The target was acyl carrier protein, with the sequence: MSTVEERVKKIVCEQLGVKEGDVQLTSKFVEDLGADSLDTVELVMALEEEFETEIPDEEAEKITTVQDAIDYILANQ

The starting binder was a nanobody of 115 residues: QLQLVESGGGLVQAGGSMRLSCAASRNIDDYVMGWHRQAPGKQRELVAKILKNMTHYADSVKGRFTISRDNTKNTVYLQMNSLKVEDTAVYYCAARRPYYSDEYWGQGTQVTVSS

Predicted complex (target, then binder):
Amino acid sequence: MSTVEERVKKIVCEQLGVKEGDVQLTSKFVEDLGADSLDTVELVMALEEEFETEIPDEEAEKITTVQDAIDYILANQ
Amino acid sequence: QLQLVESGGGLVQAGGSMRLSCAASRNIDDYVMGWHRQAPGKQRELVAKILKNMTHYADSVKGRFTISRDNTKNTVYLQMNSLKVEDTAVYYCAARRPYYSDEYWGQGTQVTVSS
């Protein structure tokens, strides 16, 4: 419950309505997890809320996989 | 609490247009606002949603319906053009915030498209 990876996966599952077993670090939000473009905006906003950070639009555009989200958060803590 | 009240529904002939409104009881800037509909004997389905300036539409309404919002009036609109008989349904306004689990729904407004 305490790692960045665990927290990001939980947010992804809750926001996209997917099961934890269907989520891998390499999973692409749109192509693999069924997100539409609005879903990806929702996901970024949820990550900002969970980690109390801001993700500028140009950085958010680069976040396409679960690993990308984890990498951004770790680099901006 | 967020309360949602739909209006603007009624009877319209096929090919016609109608605009639905959804008035929110408080600021909706950070909410995903959406329109859903439920036809007789069918499951409720998403019609359109909007978050900030991003929109998404069901394939069946793309190019005919437009969702928009006026944050100064805390109101969301659904402009429905080129209406078809299959668009007949009760239309519901819905709201949720990203990260939070609560959903809010209006009472629904009937749209009937006659041939």

The site was a largely helical, acidic surface of the target, where Leu38, Val41, Met45 and Ala46 offered nonpolar footing among carboxylates such as Asp36, Glu42, Glu49 and Glu50. The binder's CDR2 loop covered the Leu38 end, CDR1 touched Glu42, and CDR3 extended toward Glu49 and Ile11. Residues are numbered sequentially along each chain, not by an antibody scheme. All structures and binding outcomes described here were computed rather than measured.

The first variant changed Ile50 to Glu in CDR2, where the isoleucine had only grazed target Leu38. Next to the starting design, it was predicted to bind better, and it became the template, the best design so far and the basis for further replacements. The glutamate also made little contact. Binder Asp30 now reached target Met45 and binder Met54 reached Ser37, while binder Lys49 lost salt bridges to Asp36 and Glu42. These shifts did not clearly explain the gain.

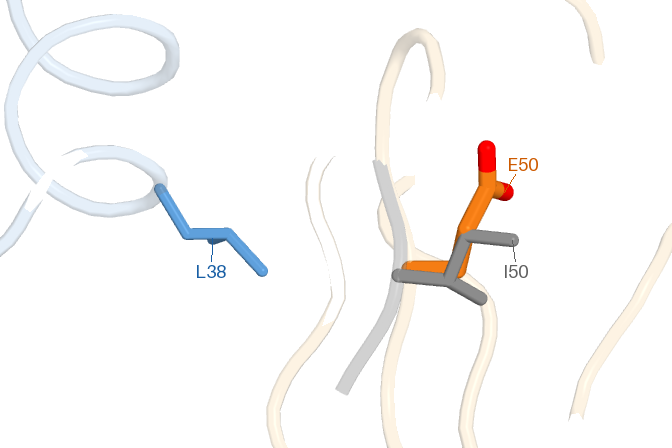
Ile50 to Glu beside target Leu38, with the old side chain in gray, the new one in orange and the target in blue. In every panel, a dashed line is a polar contact in that particular model; the description keeps to bonds found in a majority of the models.

The next variant combined Asp30 to Asn in CDR1 with Arg97 to Leu in CDR3. Asp30 had rested on target Met45, whereas Arg97 had no steady partner. After these replacements, predicted binding was far looser. No reliable pose emerged, so contacts could not explain the loss.

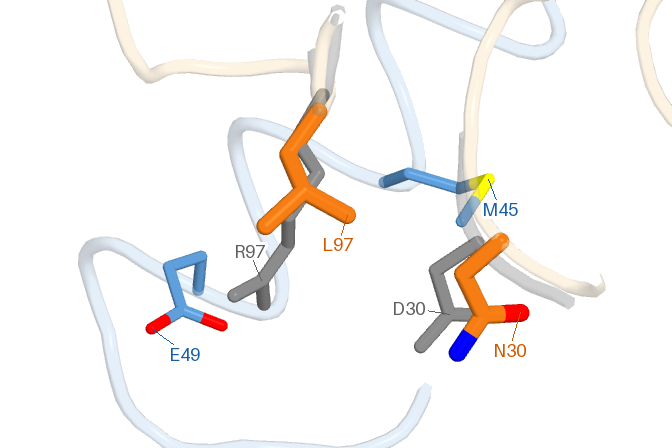
Asp30 to Asn and Arg97 to Leu, with target Met45 and Glu49.

Binder Lys49 to Gly was paired with Tyr99 to Leu. The lysine had lain against target Leu38, while the tyrosine had nestled among target Ile11, Ala46, Glu49 and Glu50, hydrogen bonding to the last. The calculation suggested much poorer binding and gave no dependable placement. Leucine lacks tyrosine's ring and hydroxyl, and glycine has no side chain, so either loss could have mattered.

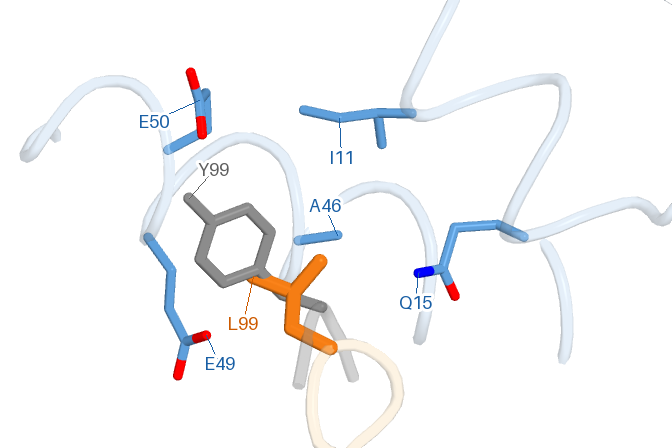
Tyr99 to Leu among target Ile11, Ala46, Glu49 and Glu50.

Binder Lys49 to Val, made alone, again altered the side chain lying on target Leu38. As modeled, it appeared to impair binding severely. The binder adopted a different pose, with the valine against target Met45. Lysine's reach, or its positive charge near an acidic surface, may have helped orient the binder.

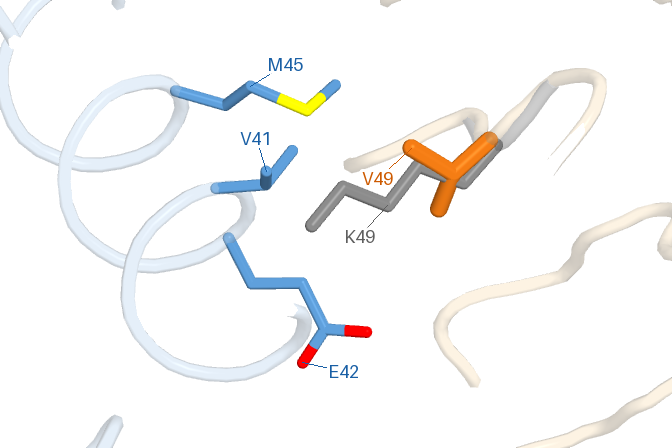
Lys49 to Val near target Val41, Glu42 and Met45, with the old binder laid onto the new pose.

Lys52 to Arg and Tyr99 to His changed a CDR2 contact with target Met45 and the hydrogen-bond partner of target Glu50. In the model, the pair left the binder much worse at binding, and its position was uncertain. Arginine preserved the charge, which made the shorter reach of histidine a plausible, though unisolated, cause.

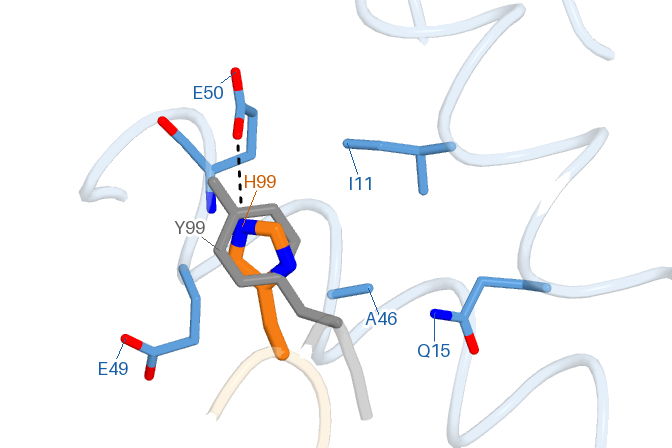
Tyr99 to His, with target Ile11, Ala46, Glu49 and Glu50.

Asp30 to His, at the contact with target Met45, was combined with Arg97 to Leu, at a position without a steady partner. Compared with the template, this variant was predicted to bind far worse. It could not be placed with confidence. Both variants carrying Leu97 had now fared badly, but each had also altered position 30.

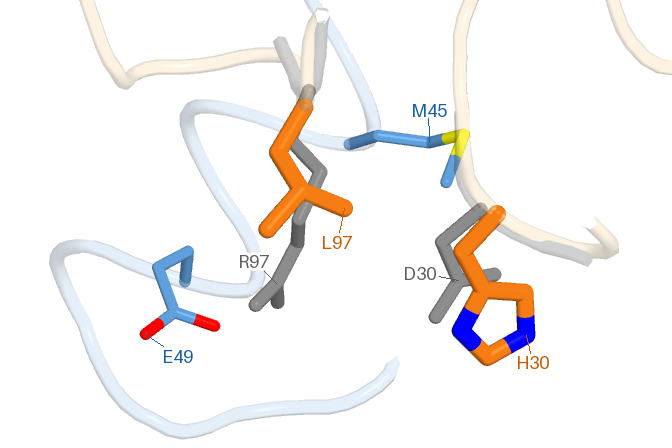
Asp30 to His and Arg97 to Leu near target Met45 and Glu49.

Met54 to Tyr replaced a residue lying on target Ser37 and Leu38, and Tyr99 to Leu removed the ring beside target Ile11 and Ala46. Afterward the binder was expected to hold far more loosely. No trustworthy complex was obtained, and the effect of a rigid ring at position 54 could not be separated from the loss of Tyr99.

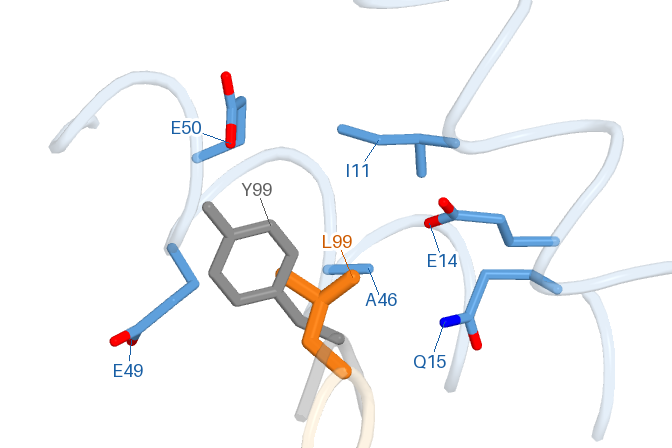
Tyr99 to Leu, with target Ile11, Glu14, Gln15, Ala46, Glu49 and Glu50.

Arg96 to Asn and Tyr99 to Asn changed the residues that formed a salt bridge with target Glu42 and a hydrogen bond with target Glu50, respectively. The prediction pointed to much poorer binding, with no settled pose. Asparagine is polar but neutral, and was probably too short to stand in for either.

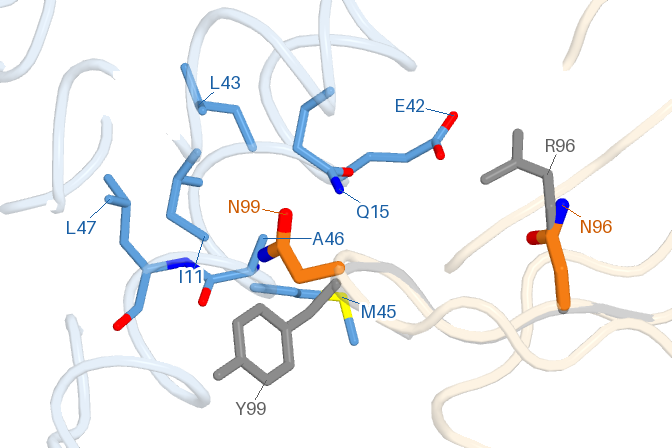
Arg96 to Asn and Tyr99 to Asn, laid onto the template's pose near target Ile11, Glu42 and Ala46.

Pro98 to Val was made together with Tyr99 to Leu. The proline had contacted target Glu42 and Met45, next to the tyrosine's site around Ala46. Modeled together, the replacements appeared to weaken binding greatly. The pose was unresolved, as in the other Leu99 variants, so little could be inferred about the valine.

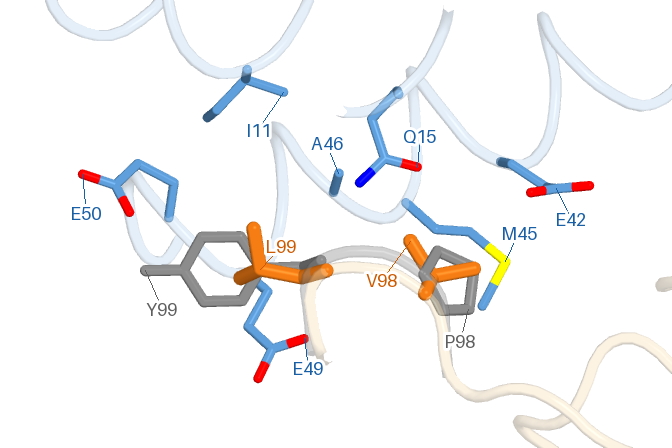
Pro98 to Val and Tyr99 to Leu, with target Glu42, Met45, Ala46 and Glu50.

Asp30 to Trp and Tyr99 to Arg altered the contacts with target Met45 and with the patch between target Ile11 and Glu50. The model indicated a much worse binder, without a credible pose. Arginine might seem suited to the nearby glutamates, but charge may have been a poor substitute for aromatic packing, or the tryptophan may have been too large.

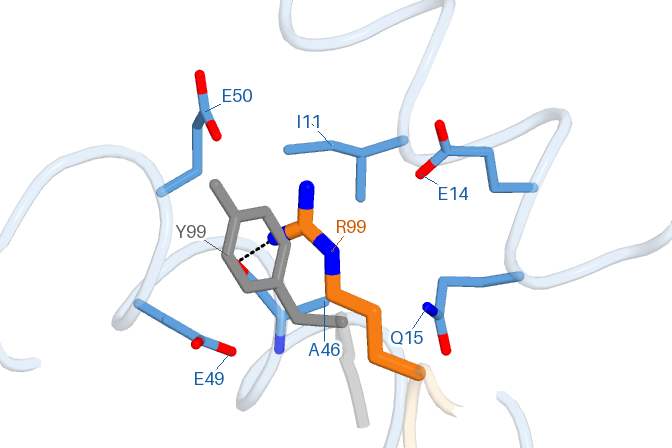
Tyr99 to Arg among target Ile11, Glu14, Ala46, Glu49 and Glu50.

Tyr100 to Ser shortened a CDR3 side chain that had both leaned on and hydrogen bonded to target Glu49. Relative to the template, computed binding was far worse, and the binder's placement was unreliable. Since serine retained a hydroxyl, the size or reach of the ring probably mattered in this template.

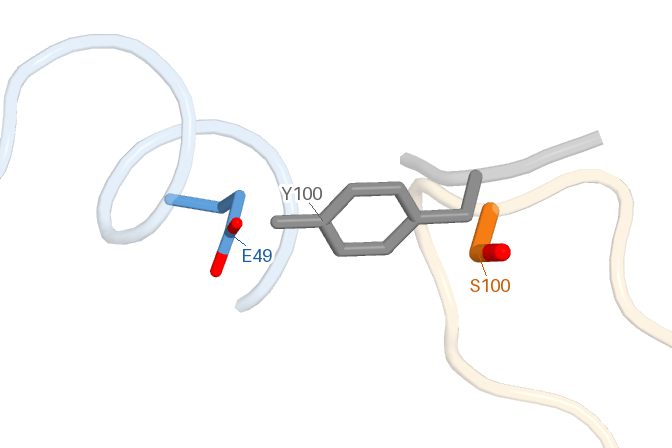
Tyr100 to Ser beside target Glu49.

Arg96 to Ser and Tyr99 to Met replaced the partners of target Glu42 and Glu50. With these changes, the binder was predicted to attach much more loosely, and no firm pose was found. Serine cannot form a salt bridge, and methionine lacks tyrosine's flat ring and hydroxyl, so both may have contributed.

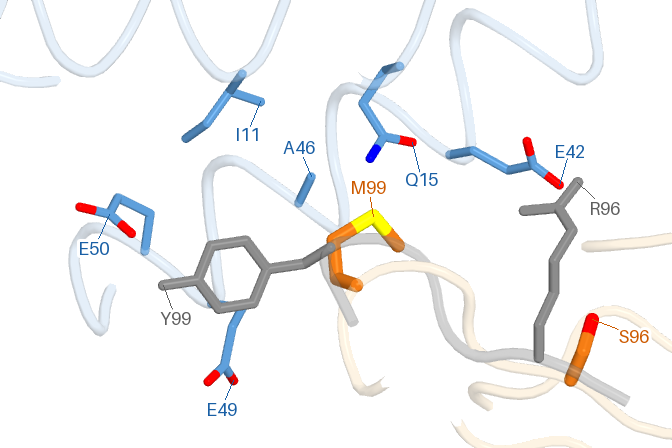
Arg96 to Ser and Tyr99 to Met, with target Ile11, Glu42, Ala46 and Glu50.

Val32 to Leu and Pro98 to Phe enlarged two residues that touched target Glu42, the proline also meeting Met45. The calculation suggested far poorer binding. Crowding against the target helix was a possible reason, although there was no reliable structure to confirm it.

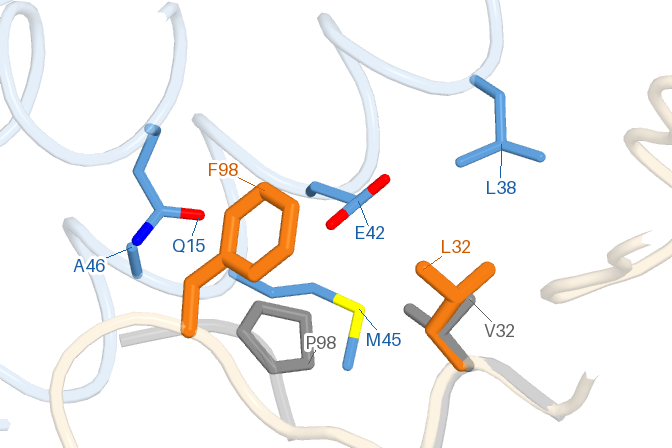
Val32 to Leu and Pro98 to Phe, laid onto the template's pose near target Glu42, Met45 and Ala46.

Met54 to Ser and Tyr100 to His changed contacts at opposite ends of the site, with target Ser37 and Leu38 and with target Glu49. As modeled, the pair appeared to impair binding. Both new residues kept those partners, and histidine retained the hydrogen bond, but binder Leu51 lost contact with target Glu42. The smaller side chains may have packed less fully.

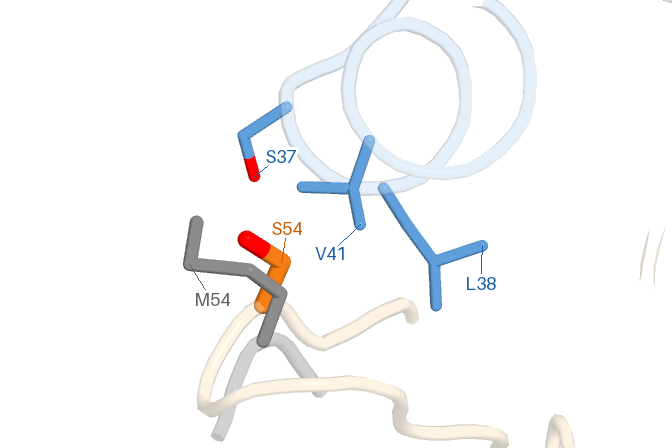
Met54 to Ser, with target Ser37, Leu38 and Val41.

Asp30 to Arg and Arg97 to Tyr replaced the residue on target Met45 and the unpartnered CDR3 arginine. In the model, they left the binder far better at binding, and this variant became the template. Arg30 kept the Met45 contact and formed a salt bridge with target Glu48, while Tyr97 lay against target Glu49 and hydrogen bonded to it. Binder Lys52 left Met45 and gained a salt bridge with target Asp57. Reversing a negative charge near acidic residues plausibly helped, although neither replacement was tested alone.

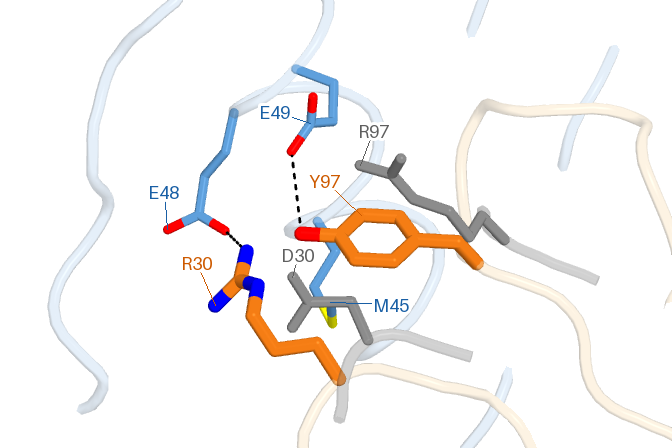
Asp30 to Arg and Arg97 to Tyr, with target Met45, Glu48 and Glu49.

Lys52 to Thr was then paired with Tyr100 to Phe. The lysine had touched target Val41 and bridged to Asp57, and the tyrosine had hydrogen bonded to target Glu49. Next to the new template, the variant was predicted to bind far worse. Thr52 only brushed Val41, and Phe100 scarcely reached Glu49, so the missing charge, the missing hydroxyl or both were probably responsible.

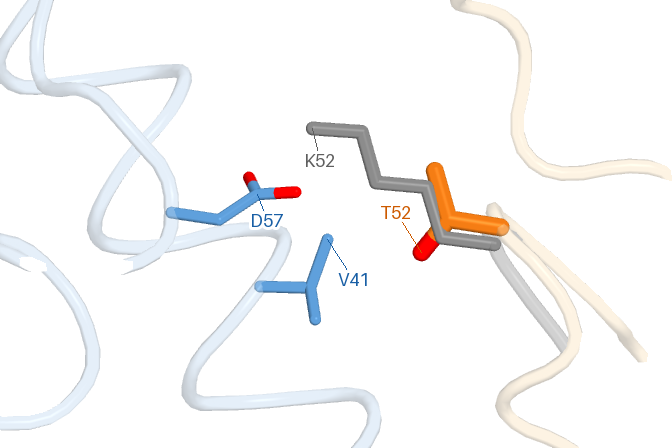
Lys52 to Thr near target Val41 and Asp57.

Tyr97 to Arg restored the original residue in place of a partner of target Glu49, while Pro98 to Val altered the contact with target Glu42 and Met45. After both, the binder was expected to bind more tightly, and it became the template. Val98 kept the proline's contacts and added target Ala46. Binder Arg30 gained a hydrogen bond to the Met45 backbone, and binder Leu51 settled against Leu38 and Glu42. Arg97 had no steady partner, and Tyr100 no longer engaged Glu49. Closer packing at the center of the site may have outweighed those losses.

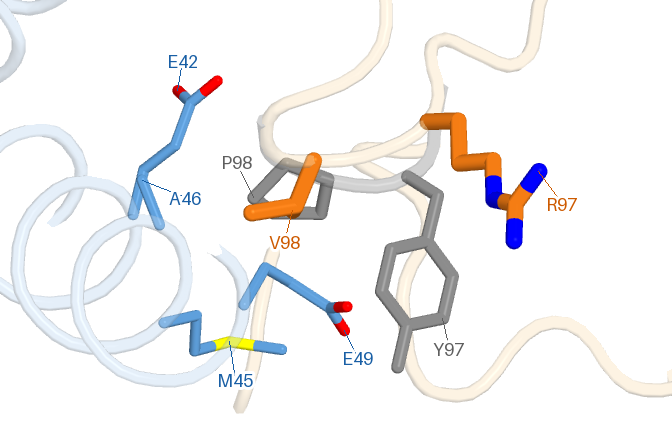
Tyr97 to Arg and Pro98 to Val, with target Glu42, Met45, Ala46 and Glu49.

Leu51 to Tyr was combined with His56 to Arg in CDR2. The leucine had sat among target Leu38, Val41, Glu42 and Met45, while the histidine only skirted Asp36 and Leu38. The prediction indicated much poorer binding and yielded no convincing pose. Tyrosine may have been too bulky for the leucine's place, though an effect of the arginine could not be excluded.

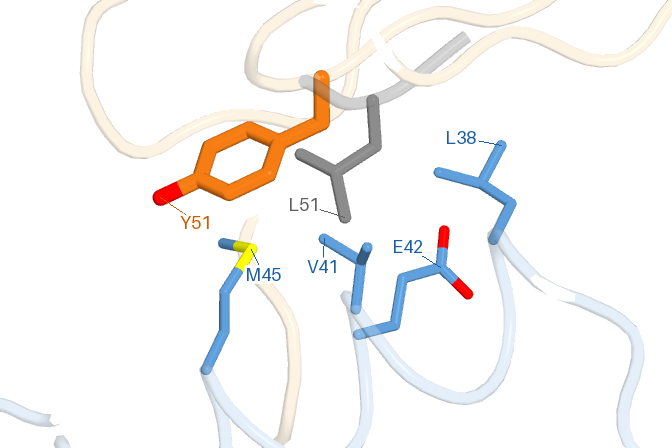
Leu51 to Tyr among target Leu38, Val41, Glu42 and Met45.

The best design overall carried Asp30 to Arg, Ile50 to Glu and Pro98 to Val. It had a confidently modeled interface and was predicted to bind far better than the starting design.

Its sequence was: QLQLVESGGGLVQAGGSMRLSCAASRNIDRYVMGWHRQAPGKQRELVAKELKNMTHYADSVKGRFTISRDNTKNTVYLQMNSLKVEDTAVYYCAARRVYYSDEYWGQGTQVTVSS

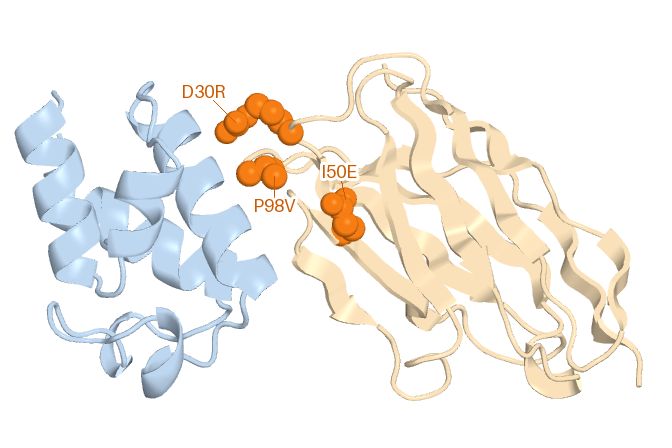
The final complex, with the target in pale blue, the binder in pale orange and the side chains that differ from the start as orange spheres.

Taken together, the predictions favored a binder that covered the target's stretch from Leu38 to Ala46 with nonpolar side chains of modest size, namely Val32, Leu51, Met54 and Val98. Around these they favored long, positively charged residues, with Arg30 pairing with target Glu48 and Glu49, Lys52 with Asp57, and Arg96 with Glu42. Binder Tyr99 supplied a ring against target Ile11 and Ala46 and a hydrogen bond to target Glu50. Single replacements also supported lysine over valine at binder position 49, glutamate over isoleucine at 50, and tyrosine over serine at 100, although the final contacts did not explain the last two.

The predictions disfavored every variant that replaced Tyr99 or Arg96, and those that put an aromatic ring at position 51 or 98. Because all of these changes were made in pairs, they marked what to avoid without establishing the cost of each replacement.